A lone tryptophan, set in a loop just after an arginine and a glycine, marks the binding site on this target, a DUF3870 domain-containing protein from Bacillales. The site also takes in a pair of adjacent arginines, a largely hydrophobic patch of strand and the start of the chain. The binder is an 85-residue minibinder. All structures and outcomes here come from computational prediction, and none has been measured.

Target sequence: MGLVTTAFLAGHGKLPVGSAAKTAFDTLAVVVEIETRRGVILKAECTLATQLGRDFVCGLLRGWSLDDGVEPMIQQVKLHYHGAAKAAIIAALKDLEAEYARQVDA

Starting binder sequence: SEEELAQAAIGKIKSLDNTDELLAYYVEMLVVFEKSDKYQDQLAKAAKKSFVKIVKAQGGDPIMAKRTFNERSLALIEKAKAARQ

Here is the predicted structure of the unmutated complex.
Amino acid sequence: MGLVTTAFLAGHGKLPVGSAAKTAFDTLAVVVEIETRRGVILKAECTLATQLGRDFVCGLLRGWSLDDGVEPMIQQVKLHYHGAAKAAIIAALKDLEAEYARQVDA
Amino acid sequence: SEEELAQAAIGKIKSLDNTDELLAYYVEMLVVFEKSDKYQDQLAKAAKKSFVKIVKAQGGDPIMAKRTFNERSLALIEKAKAARQ
């Protein structure tokens, strides 16, 4: 039995920055290490400013399979993440799904 | 034949009604069929489906059961690899 094969993937979403006088966006990245046979997320990280936020989001994503799509993870974010970055995280997950689809090469 | 052994293993996976026994047997069969990606994939599909069915029958959430299967099966696979080194 060979080693578990892993890969790195990233997805990006727009995050409104806090200037009321200007509409500007920063990019929130969600990055994952996946087990490639089943598309299972082993580790996740994101560019939130706090370690608590990064760890919390990792816990919502770990264990899900990209082969099953991102909707289960989107549901976890909607249920449990009530921070200002919610929409950006969801957009990043949708972008991550598109990147995964490109890498599988169907 | 190897095909007959694989189908017998899949049949047993479908008949088990305990998640711990299912996962232990599944990982044992992955070792048995370690040289065949085809049979490993068939076993994985059957094991995941049966795991979700057992959890649902016990009143659990079938979507969360998929996540639980992924995490528990990978942990057991890693343990089995470590024990063989």

Helix 4 of the binder supplies most of the starting interface. Its I63, M64 and R67 gather around target W64, N70 and L74 cover target V40, and E71 pairs with target R62. From helix 3, D37 and D41 form salt bridges to target R37, as K48 does to target D68. Each round makes one swap in the template, the best binder so far.

## Round 1: R67L

R67L is predicted to weaken binding. In helix 4, the arginine hydrogen-bonds to the backbone of target G59 and R62. Leucine still rests against target G63 and W64 but cannot donate those bonds, and binder E71 also loses its salt bridge to target R62. These polar losses probably account for the decline.

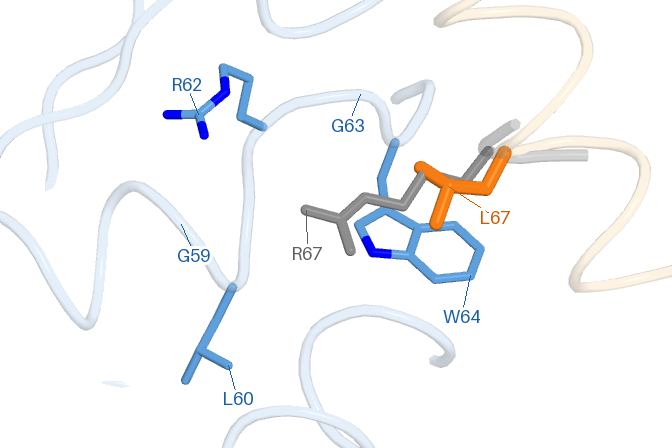
R67L beside target G59, R62, G63 and W64, with the old side chain in gray, the new one in orange and target residues in blue. The close-ups each come from a single predicted structure, whose polar contacts are dashed; a bond that most other predictions lack is treated as absent in the text.

## Round 2: N70W

Predicted affinity falls with N70W. This helix 4 asparagine lies against target V40 and hydrogen-bonds to the backbone of target G63. Tryptophan spreads over target R38, V40 and S65, but the backbone bond disappears, as do hydrogen bonds from binder Y26 and E34. The broader contact apparently does not make up the difference.

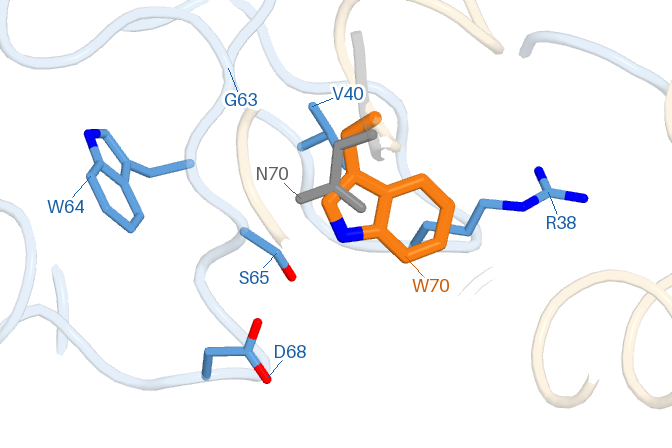
N70W with target R38, V40, G63 and S65.

## Round 3: R67F

With R67F, computed binding goes down sharply. The binder can no longer be placed reliably on the target, so its contacts cannot be read. A rigid aromatic ring may fit poorly against the target loop, and it has no donor to replace the arginine's hydrogen bonds.

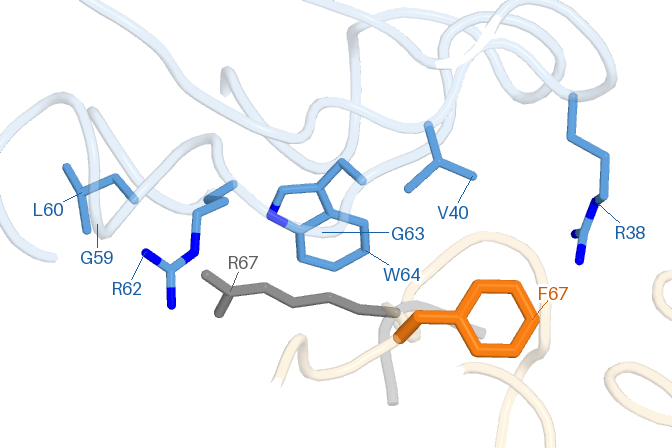
R67F with target G59, R62, G63 and W64.

## Round 4: K66Y

K66Y leaves predicted affinity about the same. Lysine and tyrosine alike only graze target D68 from helix 4, suggesting a peripheral position. Binder Y26 loses its hydrogen bond to target R38 at no evident cost.

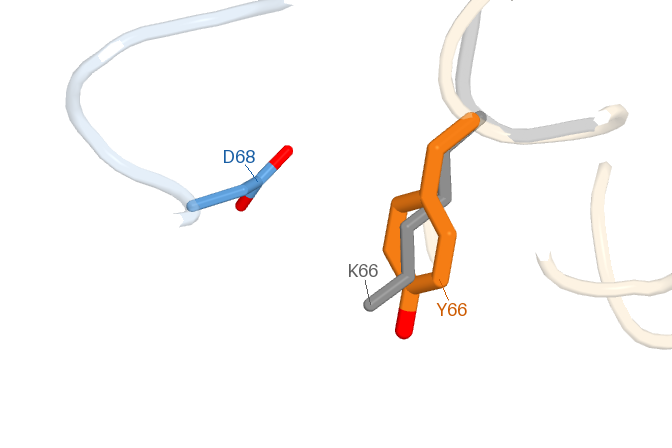
K66Y near target D68.

## Round 5: I77M

Computed binding holds steady with I77M. The isoleucine, late in helix 4, touches target M1, whereas methionine just brushes target L3. This edge of the site seems to accept either hydrophobic shape.

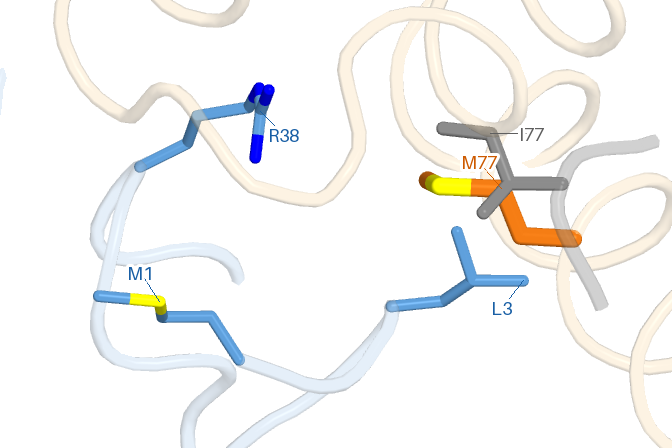
I77M with target M1, L3 and R38.

## Round 6: D37Y

The D37Y variant is predicted to bind about as well as the template. On helix 3, a salt bridge to target R37 gives way to a tyrosine lying against the same arginine, plausibly an even trade. The starting design remains the template.

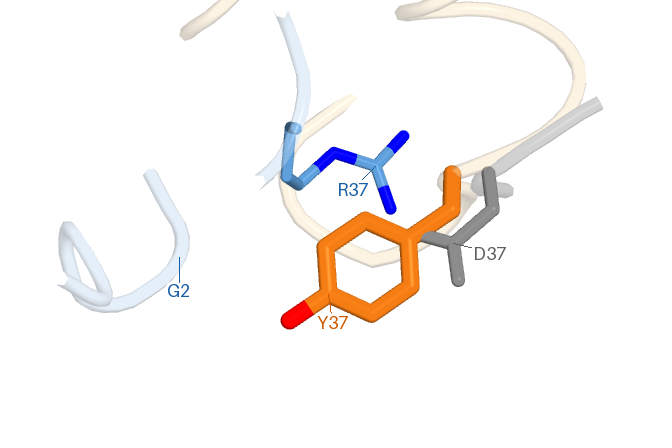
D37Y beside target G2 and R37.

## Round 7: A44N

Predicted affinity rises with A44N, and the swap is carried forward. Both alanine and asparagine make only glancing contact with target R38 from helix 3. Elsewhere, binder R67 is no longer close to the like charge of target R62, while binder Y26 and E34 lose hydrogen bonds. A polar side chain may suit the neighbouring arginine, but the contacts do not clearly explain the gain.

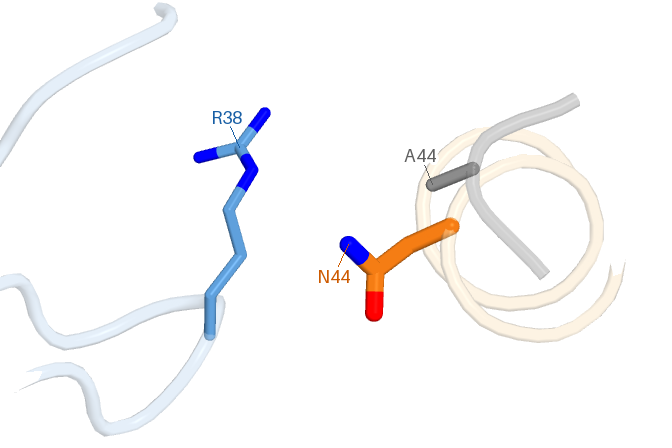
A44N near target R38.

## Round 8: N18S

N18S makes no appreciable difference to computed binding. The position lies in a binder loop, where neither residue keeps in touch with the target. A hydrogen bond appears between binder Q40 and target R37, without evident benefit.

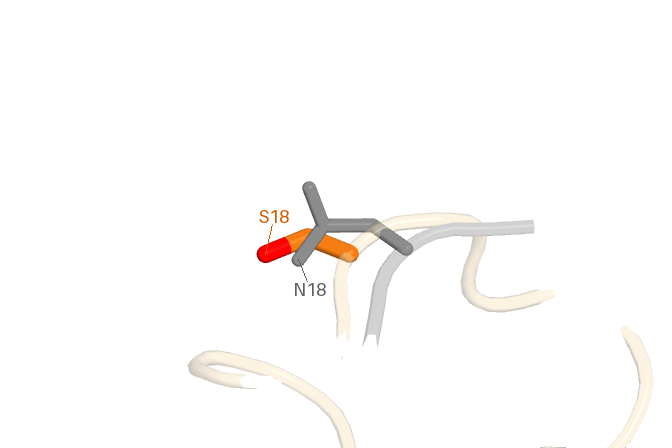
N18S, with no target residue close enough to draw.

## Round 9: L30I

With L30I, predicted affinity stays level. Either isomer sits on helix 2 at the fringe of target L3 and R38, probably too far out for side-chain branching to matter.

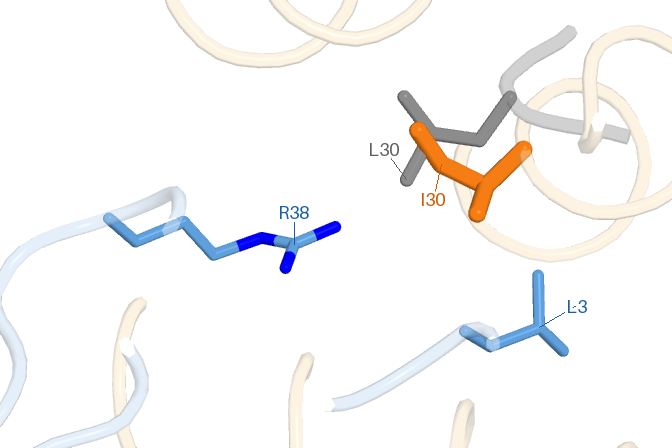
L30I with target L3 and R38.

## Round 10: I63L

I63L is predicted neither to strengthen nor to weaken binding. Leucine keeps this helix 4 position against target W64 and also reaches target P72. Either aliphatic residue appears to cover the tryptophan adequately.

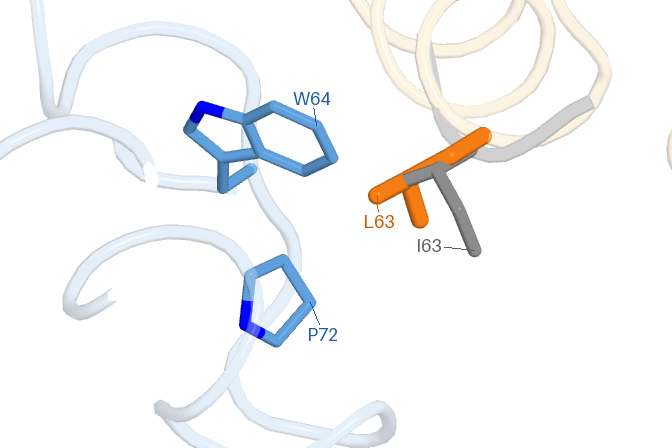
I63L beside target W64 and P72.

## Round 11: L74M

Computed binding goes up with L74M, which joins A44N in the template. From helix 4, leucine contacts target E35 and V40. Methionine keeps these and extends to target V4 and L42, while binder K81 also settles against target V4. The longer, more flexible side chain probably fits this largely hydrophobic surface more fully.

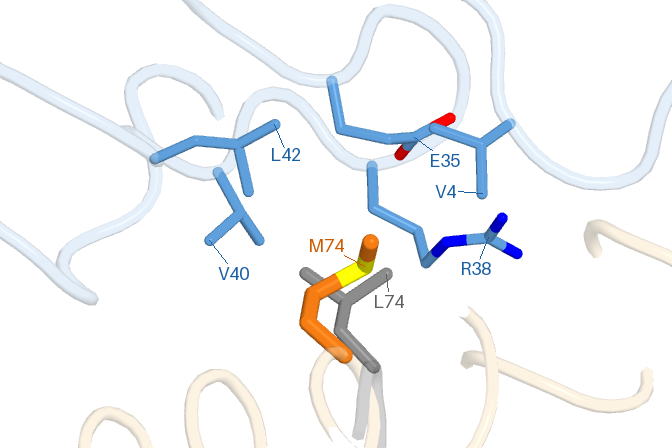
L74M with target V4, E35, V40 and L42.

## Round 12: N44Y

Predicted affinity is essentially unchanged by N44Y. In the current template the asparagine rests against target R38, and tyrosine does likewise. Binder Y26 regains its hydrogen bond to target R38 and binder D41 its salt bridge to target R37, yet no net advantage follows, so N44 stays.

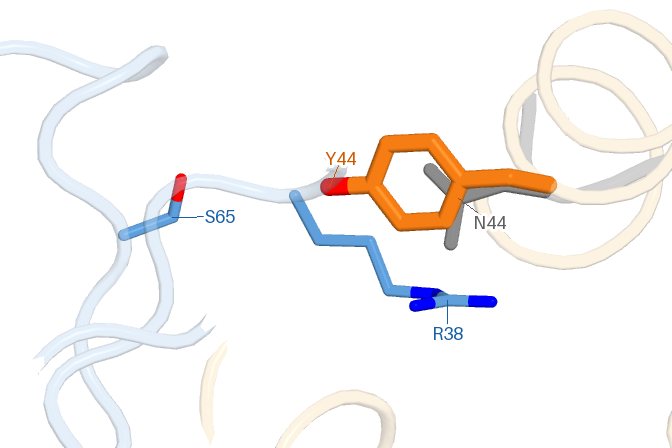
N44Y near target R38 and S65.

## Round 13: I77H

The I77H variant is predicted to bind far worse. Isoleucine now lies against target L3, whereas histidine finds no lasting contact, and binder M74 and K81 both lose touch with target V4. New contacts between helix 3 and target R37 do not compensate. Since methionine is tolerated here in round 5, the likely problem is a more polar ring beside the target's hydrophobic N-terminal residues.

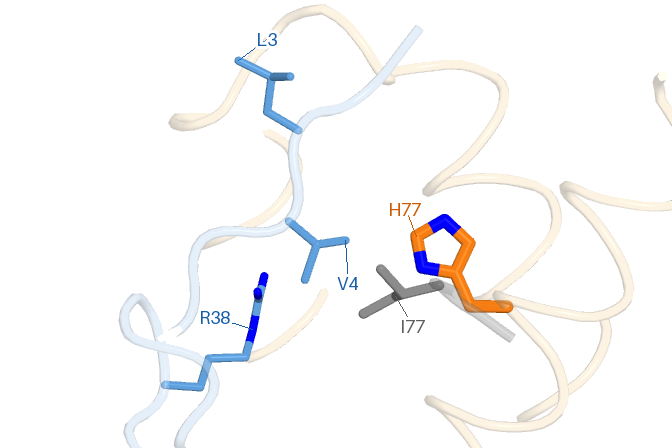
I77H with target L3, V4 and R38.

## Round 14: E78R

E78R leaves computed binding where it is, despite reversing a charge on helix 4. Glutamate leans on target V4, while arginine only skims target V4 and L42. Neither forms a salt bridge to the target, which may explain the indifference. Binder M74 loses its contact with target V4 without apparent penalty.

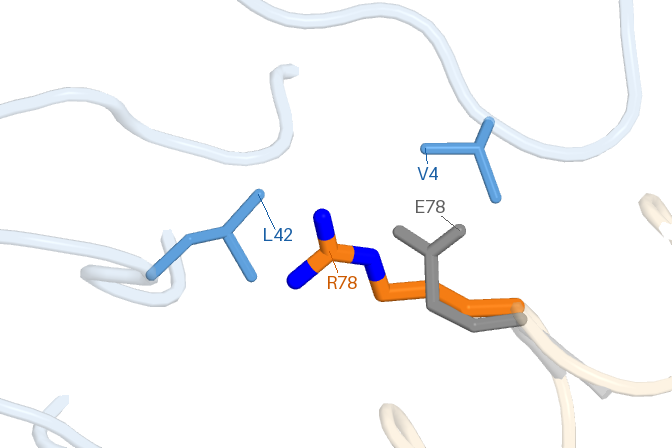
E78R beside target V4 and L42.

## Round 15: K81D

K81D is predicted to strengthen binding and enters the template. Near the end of helix 4, lysine simply touches target V4. Aspartate contacts target L3 and V4 and hydrogen-bonds to the L3 backbone, presumably by accepting from its amide NH, which a lysine side chain cannot do. Binder Q40 gains hydrogen bonds to target R37 and R38, and binder E34 a backbone hydrogen bond with target R37, so the benefit may be spread more widely. Binder M74 again loses target V4.

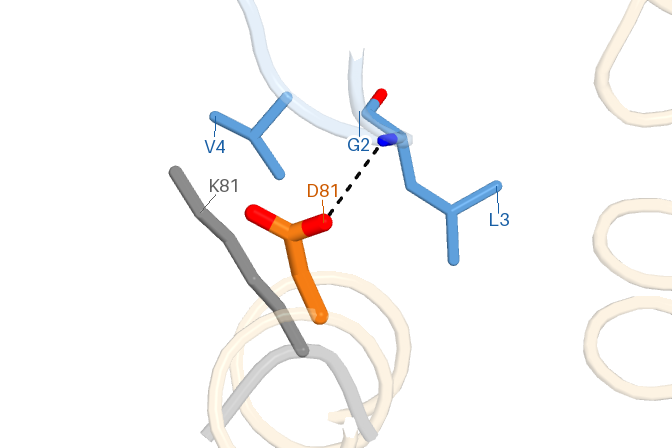
K81D with target G2, L3 and V4.

## Round 16: R84K

Predicted affinity hardly moves with R84K. At the tip of helix 4, arginine only just reaches target L3 and lysine makes no persistent contact, so there seems to be little to lose.

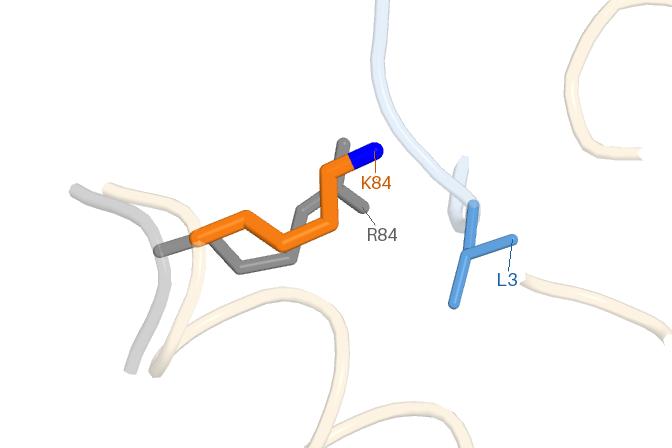
R84K near target L3.

## Round 17: R67K

With R67K, the binder is predicted to bind about equally well, and the template keeps arginine. Lysine reproduces the hydrogen bonds to the backbone of target G59 and R62 and the packing against target G63 and W64, though some contacts shift elsewhere. Unlike leucine or phenylalanine, it offers a long chain tipped with a positively charged donor, which is probably what this loop requires.

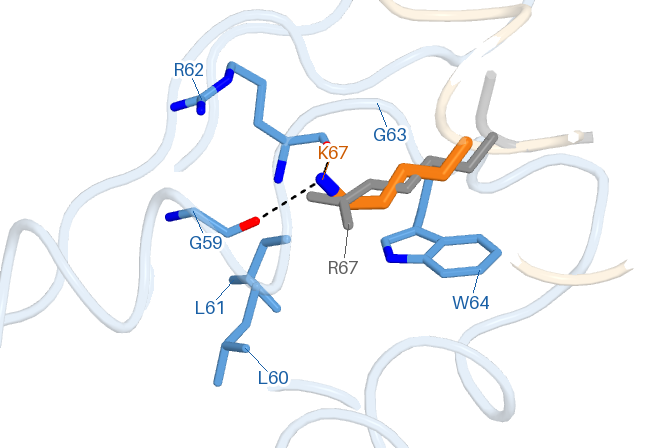
R67K beside target G59, R62, G63 and W64.

## Round 18: R67T

Computed binding goes down with R67T. Threonine retains contact with target G63 and W64 but loses the bonds to the backbone of target G59 and R62, and binder Q40 loses its bond to target R37. Although a hydroxyl can donate a hydrogen bond, this side chain is probably too short to reach.

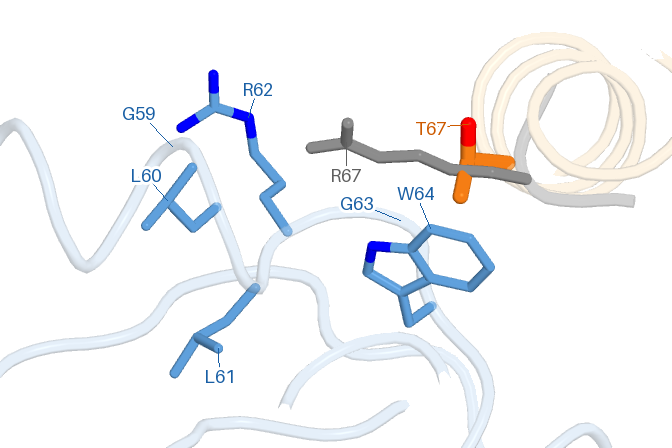
R67T with target G59, R62, G63 and W64.

## The resulting design and the target's preferences

The best design in the series carries A44N+L74M+K81D. Its interface is modelled with confidence, and it is predicted to bind far better than the starting design.

Final binder sequence: SEEELAQAAIGKIKSLDNTDELLAYYVEMLVVFEKSDKYQDQLNKAAKKSFVKIVKAQGGDPIMAKRTFNERSMALIEKADAARQ

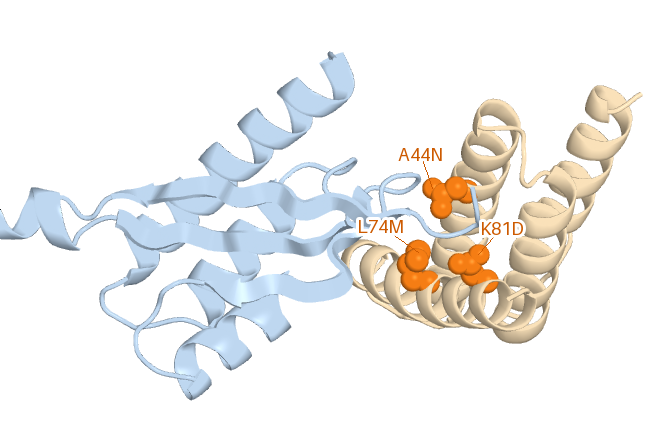
The whole final complex, with the target in pale blue, the binder in pale orange and the side chains that differ from the start as orange spheres.

The predictions favor a binder whose helix 4 combines hydrogen bonds to the backbone of target loops with hydrophobic packing. For the bonds, they favor arginine or lysine at binder position 67 for target G59 and R62, asparagine at 70 for target G63, and aspartate at 81 for target L3. For packing, they favor methionine at 74 over target V40 and L42, isoleucine or leucine at 63 against target W64, and a hydrophobic residue such as isoleucine at 77.

Along helix 3, which faces target R37 and R38, asparagine at 44 is preferred to alanine, and tyrosine does about as well. Binder D37, K48 and E71 form salt bridges in the final model, although the first can be traded for aromatic packing and the others are not varied. Binder positions 18, 30, 66, 78 and 84 tolerate the swaps tried. The changes to avoid, by these predictions, are a short or nonpolar side chain at 67, especially phenylalanine, a bulky tryptophan at 70 and histidine at 77.